A nanobody against a helical face of a DUF2383 protein

The binder covered a mostly helical surface of a DUF2383 domain-containing protein from Pelagicoccus, where greasy side chains lay beside polar and charged ones. Every structure and outcome here was computed, and none was confirmed by experiment.

Target sequence: MKTTEINQTPVDICNQLLRGELSAVETYGKAIEKFAREPEATVFIQIRDLHERSVEQLRSQVELMSGVPSDSSGSWGMLVNAVQATANVMGKGSALEVLKRGEVYGMRDYEEALGKSDLDEASSKLIRDVLLPRCRENIVALDQLDDS

Starting nanobody: QVQLVESGGGLVQAGGSLRLSCAASGRTDSILYMGWFRQAPGKEREFVAAILVMLELPYYADSVKGRFTISRDNAKNTVYLQMNSLKPEDTAVYYCAAIESDGTFGTKSSAWDYWGQGTQVTVSS

Residues are numbered sequentially along each chain, without an antibody numbering scheme. Mutations were always in the binder, and each design was built on and compared with the running best.

The first design, S101V, changed a CDR3 serine that rested against the target's Met78. It was predicted to diminish binding. The complex could not be modelled reliably, though a branched valine may have fitted poorly where a small polar residue had been.

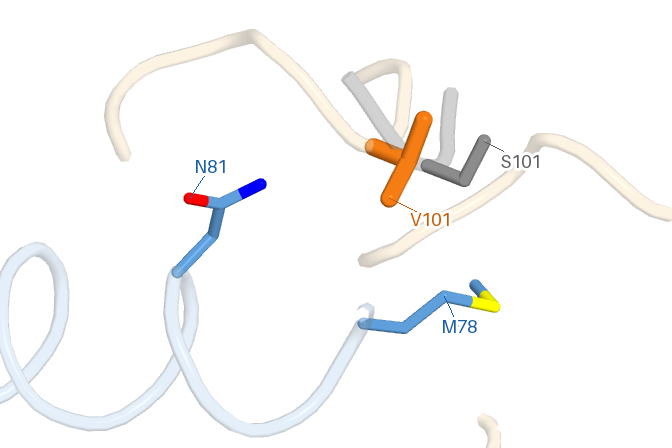
S101V near target Met78 and Asn81, with the old side chain gray, the new one orange and target residues blue. These views use one predicted model apiece and draw its polar contacts as dashes; a bond that most other predictions lack is treated as absent in the text.

L52Y replaced a CDR2 leucine nestled among the target's Leu79, Ala82 and Val98. Predicted binding diminished sharply. No dependable placement emerged, and the ring was probably too bulky for this hydrophobic spot.

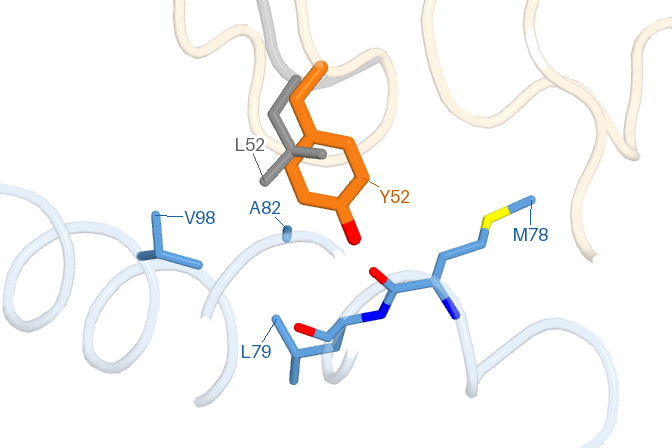
L52Y with target Met78, Leu79, Ala82 and Val98.

T107Y enlarged a CDR3 threonine that grazed the target's Val89 and Met90. Binding was predicted to stay about the same, so the starting design remained the running best. The tyrosine lay against Val89, but gains and losses elsewhere may have cancelled out.

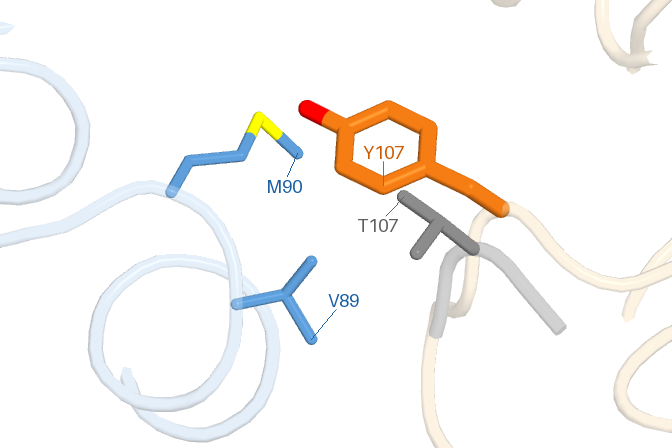
T107Y beside target Val89 and Met90.

F105Y added a hydroxyl to the CDR3 phenylalanine that sat on the target's Val89 and Met90. This was predicted to boost binding and became the running best. The ring now lay against target Asn81 and Ala85, and its backbone hydrogen-bonded to Asn88. The binder's Leu55 and Tyr59 also gained hydrogen bonds, so the benefit may have come from a broader resettling.

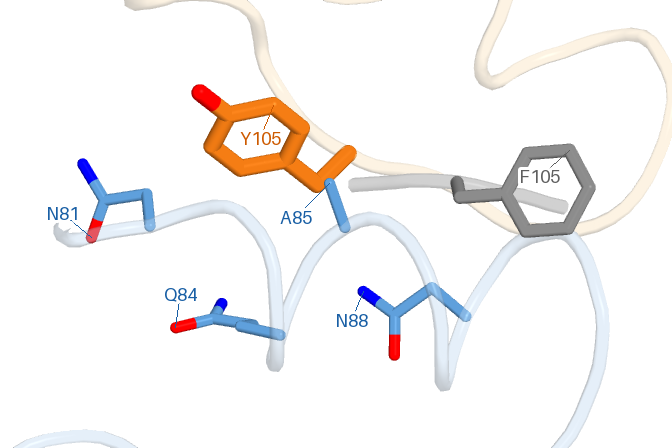
F105Y with target Asn81, Gln84, Ala85 and Asn88, the old binder laid onto the new pose.

The next design paired Y59K with S101F. The binder's Tyr59 had covered target Thr86, Met90 and Ser94, hydrogen-bonding to the last one's backbone, while its Ser101 touched Met78. The pair was predicted to diminish binding greatly, and the docking became uncertain. Lysine may have replaced the flat ring poorly, or phenylalanine may have crowded Met78.

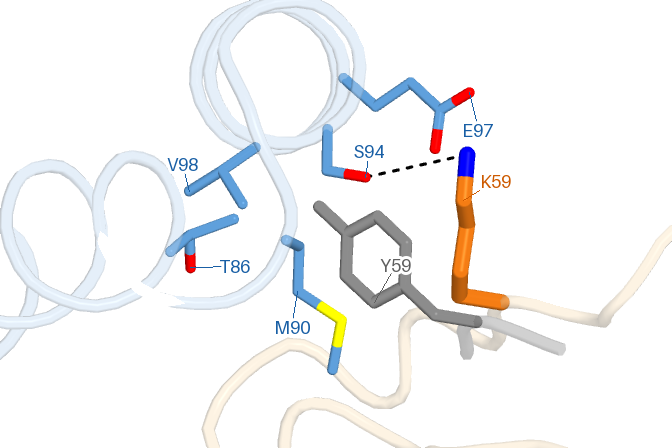
Y59K with target Thr86, Met90, Ser94, Glu97 and Val98.

Y33A and S101A came together. In CDR1, Tyr33 had hydrogen-bonded to the target's Thr86 and leaned on Met90, and the binder's Ser101 still met Met78. A large drop in predicted binding followed, with no trustworthy model of the complex. Losing the ring or either hydroxyl could have been responsible.

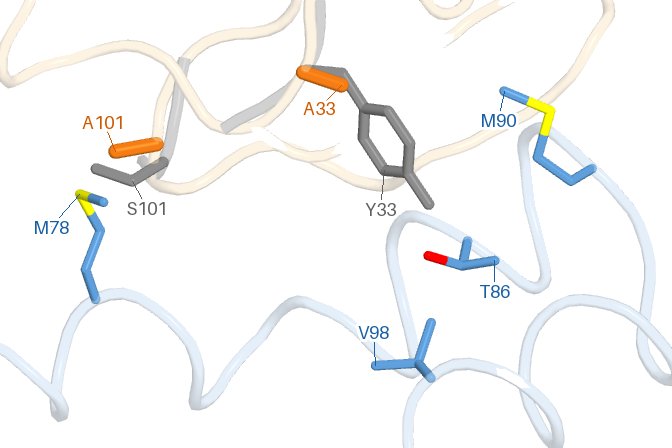
S101A and Y33A with target Met78, Thr86, Met90 and Val98, the variant laid onto the earlier design's pose.

Another design combined S30D, L32D and Y105F. The binder's Ser30 had brushed target Met78, its Leu32 had touched Ala82, and its Tyr105 had contacted Asn81, Ala85 and Asn88. Together they were predicted to boost binding, and all were carried forward. The binder shifted: Asp30 had no lasting contact, Asp32 and Leu52 met Met78, and Phe105 returned to Val89 and Met90. Tyr59 took over from Tyr33 in hydrogen-bonding to target Thr86. No single mutation could be credited, but the preferred ring at binder position 105 apparently depended on its surroundings.

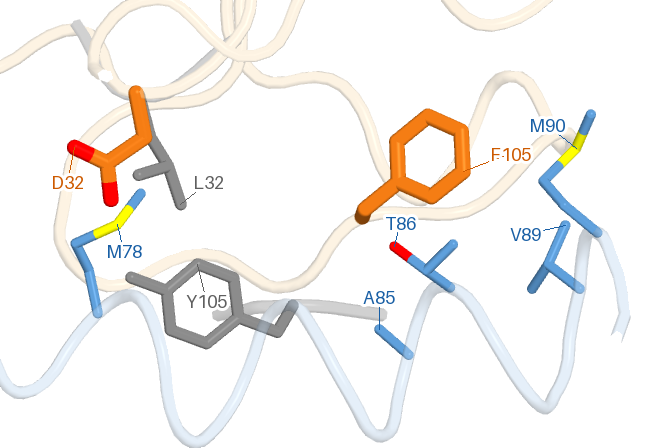
Y105F and L32D with target Met78, Ala85, Thr86, Val89 and Met90, the old binder laid onto the new pose.

L52Y was then tried on this background, where the leucine rested on target Met78. It was predicted to diminish binding severely. The tyrosine reached Ala82 instead, and the binder's Met54 and Leu55 both lost target Leu79. As before, the ring seemed too large, perhaps propping the loop away from the helix.

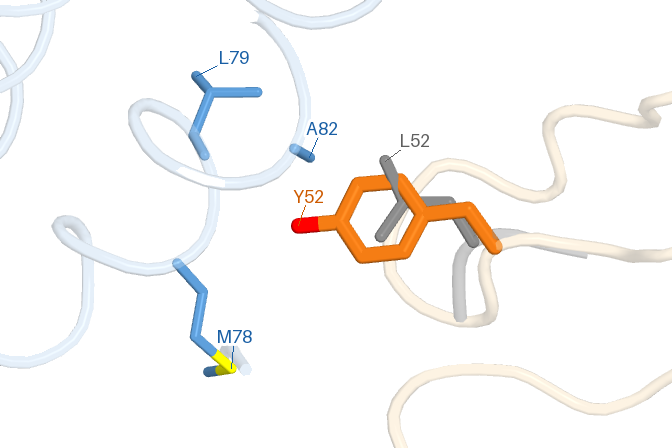
L52Y with target Met78, Leu79 and Ala82.

P58D changed a CDR2 proline at the fringe of the target's Arg101. Predicted binding diminished. The aspartate formed no stable contact, despite the positive charge nearby, and the loop may have missed proline's rigidity.

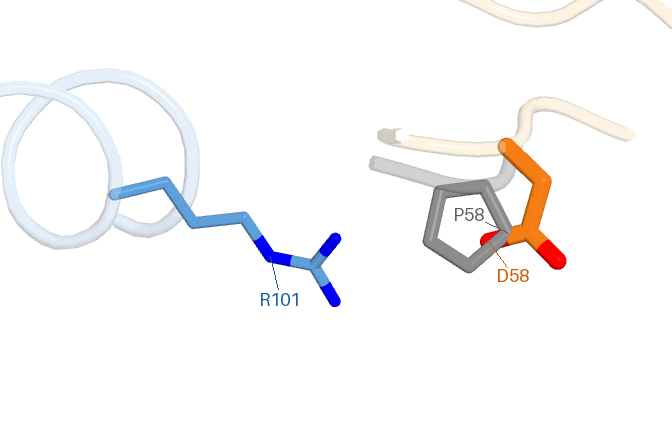
P58D near target Arg101.

G106N and D113S both altered CDR3, where Gly106 skimmed target Val89 and Asp113 had no consistent partner. The combination was predicted to boost binding and became the running best. Asn106 still only skimmed Val89, and Ser113 found no partner either, so the contacts did not explain the gain.

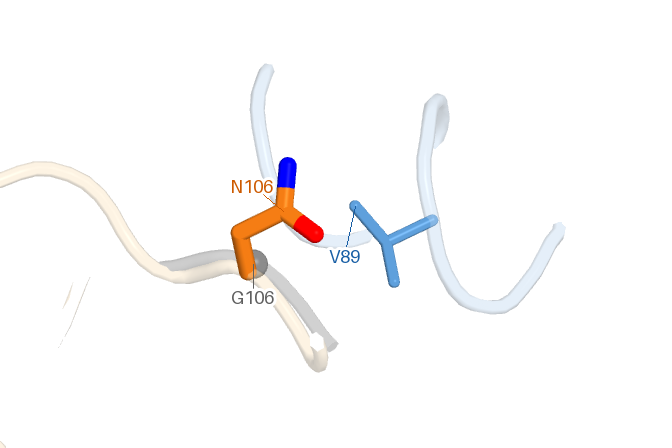
G106N beside target Val89.

D32L and N106G restored two original residues, replacing the aspartate against target Met78 and the asparagine close to Val89. Binding was predicted to diminish steeply. Both kept those neighbors, but the binder's Leu52 moved from Met78 to Leu79 and Val98, and its Tyr33 regained Thr86, much as in the starting design. Asp32 may therefore have helped hold the shifted arrangement, although its effect was not isolated.

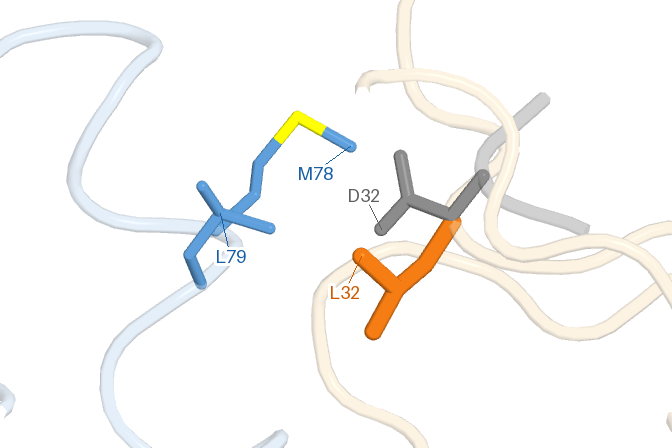
D32L with target Met78 and Leu79.

Y33W and L55Y introduced larger side chains. The binder's Tyr33 now only glanced off target Ala82, whereas its Leu55 was surrounded by Leu79, Val98, Arg101, Gly102 and Tyr105, with a backbone hydrogen bond to Arg101. This design was predicted to diminish binding heavily. Its placement was unresolved, and crowding at the enclosed leucine site was plausible, though the tryptophan could also have contributed.

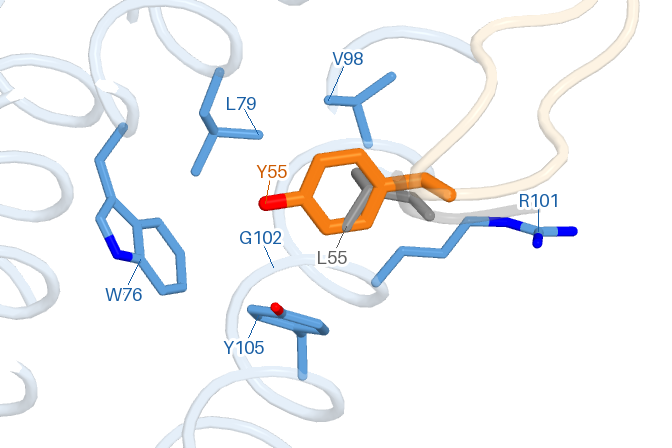
L55Y with target Trp76, Leu79, Val98, Arg101, Gly102 and Tyr105.

L55E alone changed that same enclosed leucine, which lay between the target's Leu79 and Arg101. Predicted binding fell a long way, and no convincing complex was obtained. A neighboring arginine might seem to invite glutamate, but the hollow probably needed a compact nonpolar occupant, and burying a charge is costly.

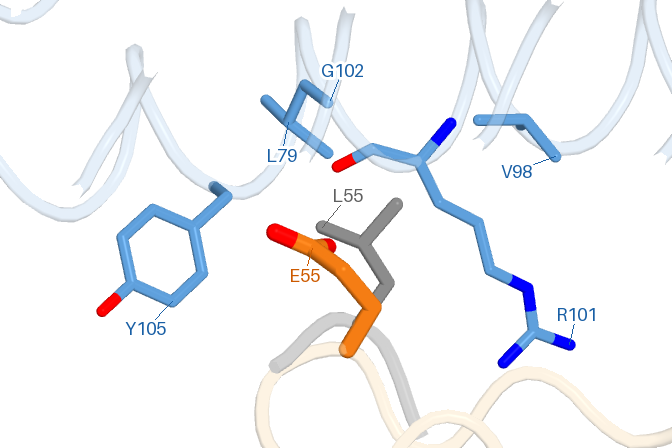
L55E with target Leu79, Val98, Arg101, Gly102 and Tyr105, the variant laid onto the earlier design's pose.

L57F replaced a CDR2 leucine lying across the target's Glu97, Val98 and Arg101. It was predicted to boost binding and was kept. Phenylalanine touched the same residues, likely covering the valine and the carbon stretches of the charged side chains more fully. The binder's Glu56 and the backbone of its Leu55 also gained hydrogen bonds to target Tyr105.

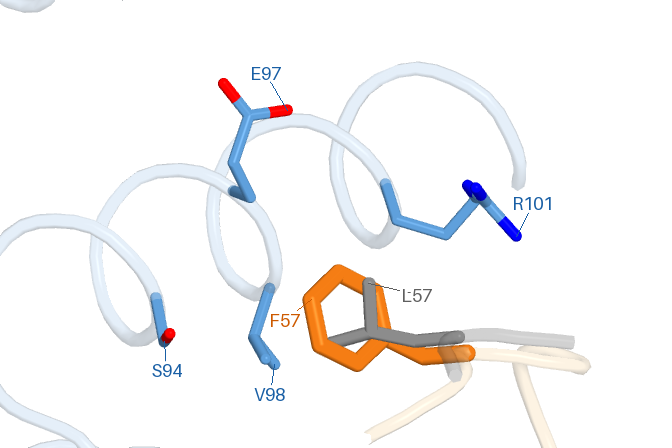
L57F with target Ser94, Glu97, Val98 and Arg101.

D32S, Y33F and F57I were made together. The binder's Asp32 had touched target Met78, its Tyr33 had lightly met Ala82, and its Phe57 had spanned Glu97, Val98 and Arg101. The set was predicted to diminish binding substantially, leaving the binder's position in doubt. Removing a charge, a hydroxyl or a ring might each have mattered.

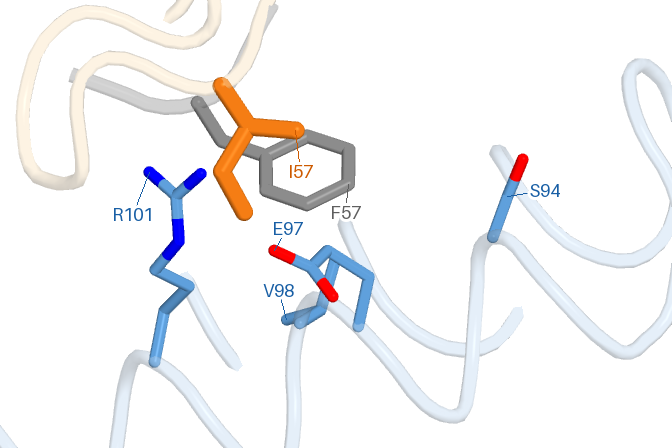
F57I with target Ser94, Glu97, Val98 and Arg101.

M54I, P58D and T107W changed a methionine against target Trp76 and Met78, the proline near Arg101, and a threonine now resting on Val89. Predicted binding diminished greatly, and the model gave no reliable geometry. P58D had been unfavorable alone, while branched isoleucine or bulky tryptophan may have added strain.

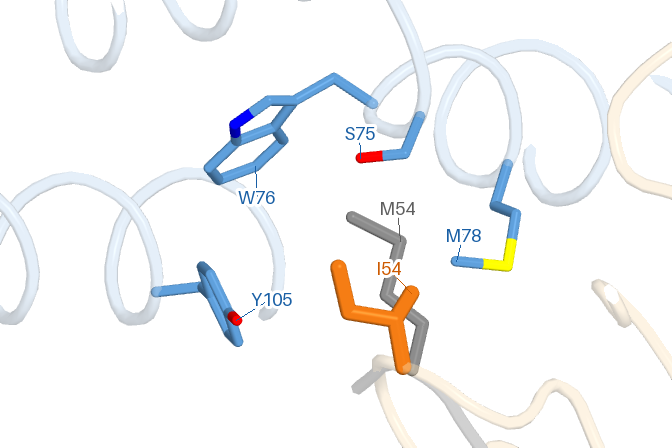
M54I with target Ser75, Trp76, Met78 and Tyr105.

The best design overall was the one that introduced L57F. It differed from the start by S30D, L32D, L57F, G106N and D113S, had a confidently modelled interface, and was predicted to bind far better.

Final sequence: QVQLVESGGGLVQAGGSLRLSCAASGRTDDIDYMGWFRQAPGKEREFVAAILVMLEFPYYADSVKGRFTISRDNAKNTVYLQMNSLKPEDTAVYYCAAIESDGTFNTKSSAWSYWGQGTQVTVSS

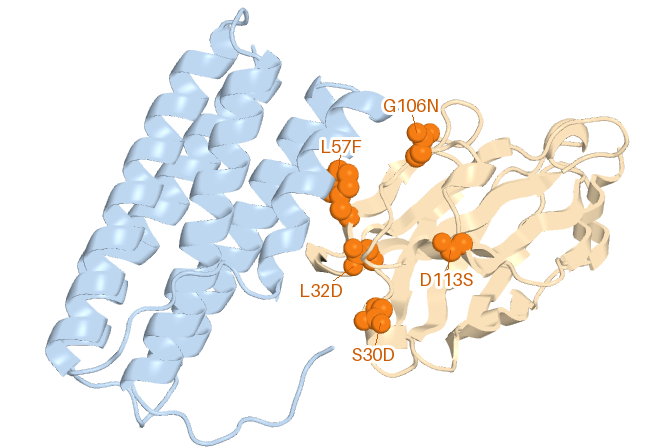
The final complex, with the target pale blue, the binder pale orange and side chains that differ from the start as orange spheres.

The predictions favored an interface carried mainly by CDR2. They preferred leucine at binder position 52, against target Met78 and Ala82, and at 55, among Trp76, Arg101, Gly102 and Tyr105. An aromatic ring suited position 57, over target Glu97, Val98 and Arg101. The binder's Met54 lay on Trp76 and Met78, its Glu56 hydrogen-bonded to Arg101 and Tyr105, and its Tyr59 covered Thr86 and Met90, though none was tested alone. Outside CDR2, the favored design placed Asp32 by target Met78 and Phe105 on Val89 and Met90.

The predictions argued against tyrosine at binder position 52, glutamate at 55, aspartate in place of Pro58 and valine in place of Ser101. Replacements of Tyr33, and tyrosine at 55, fared poorly too, but only in combinations. Overall, they favored compact nonpolar side chains in the hollows and flat rings on the more open patches.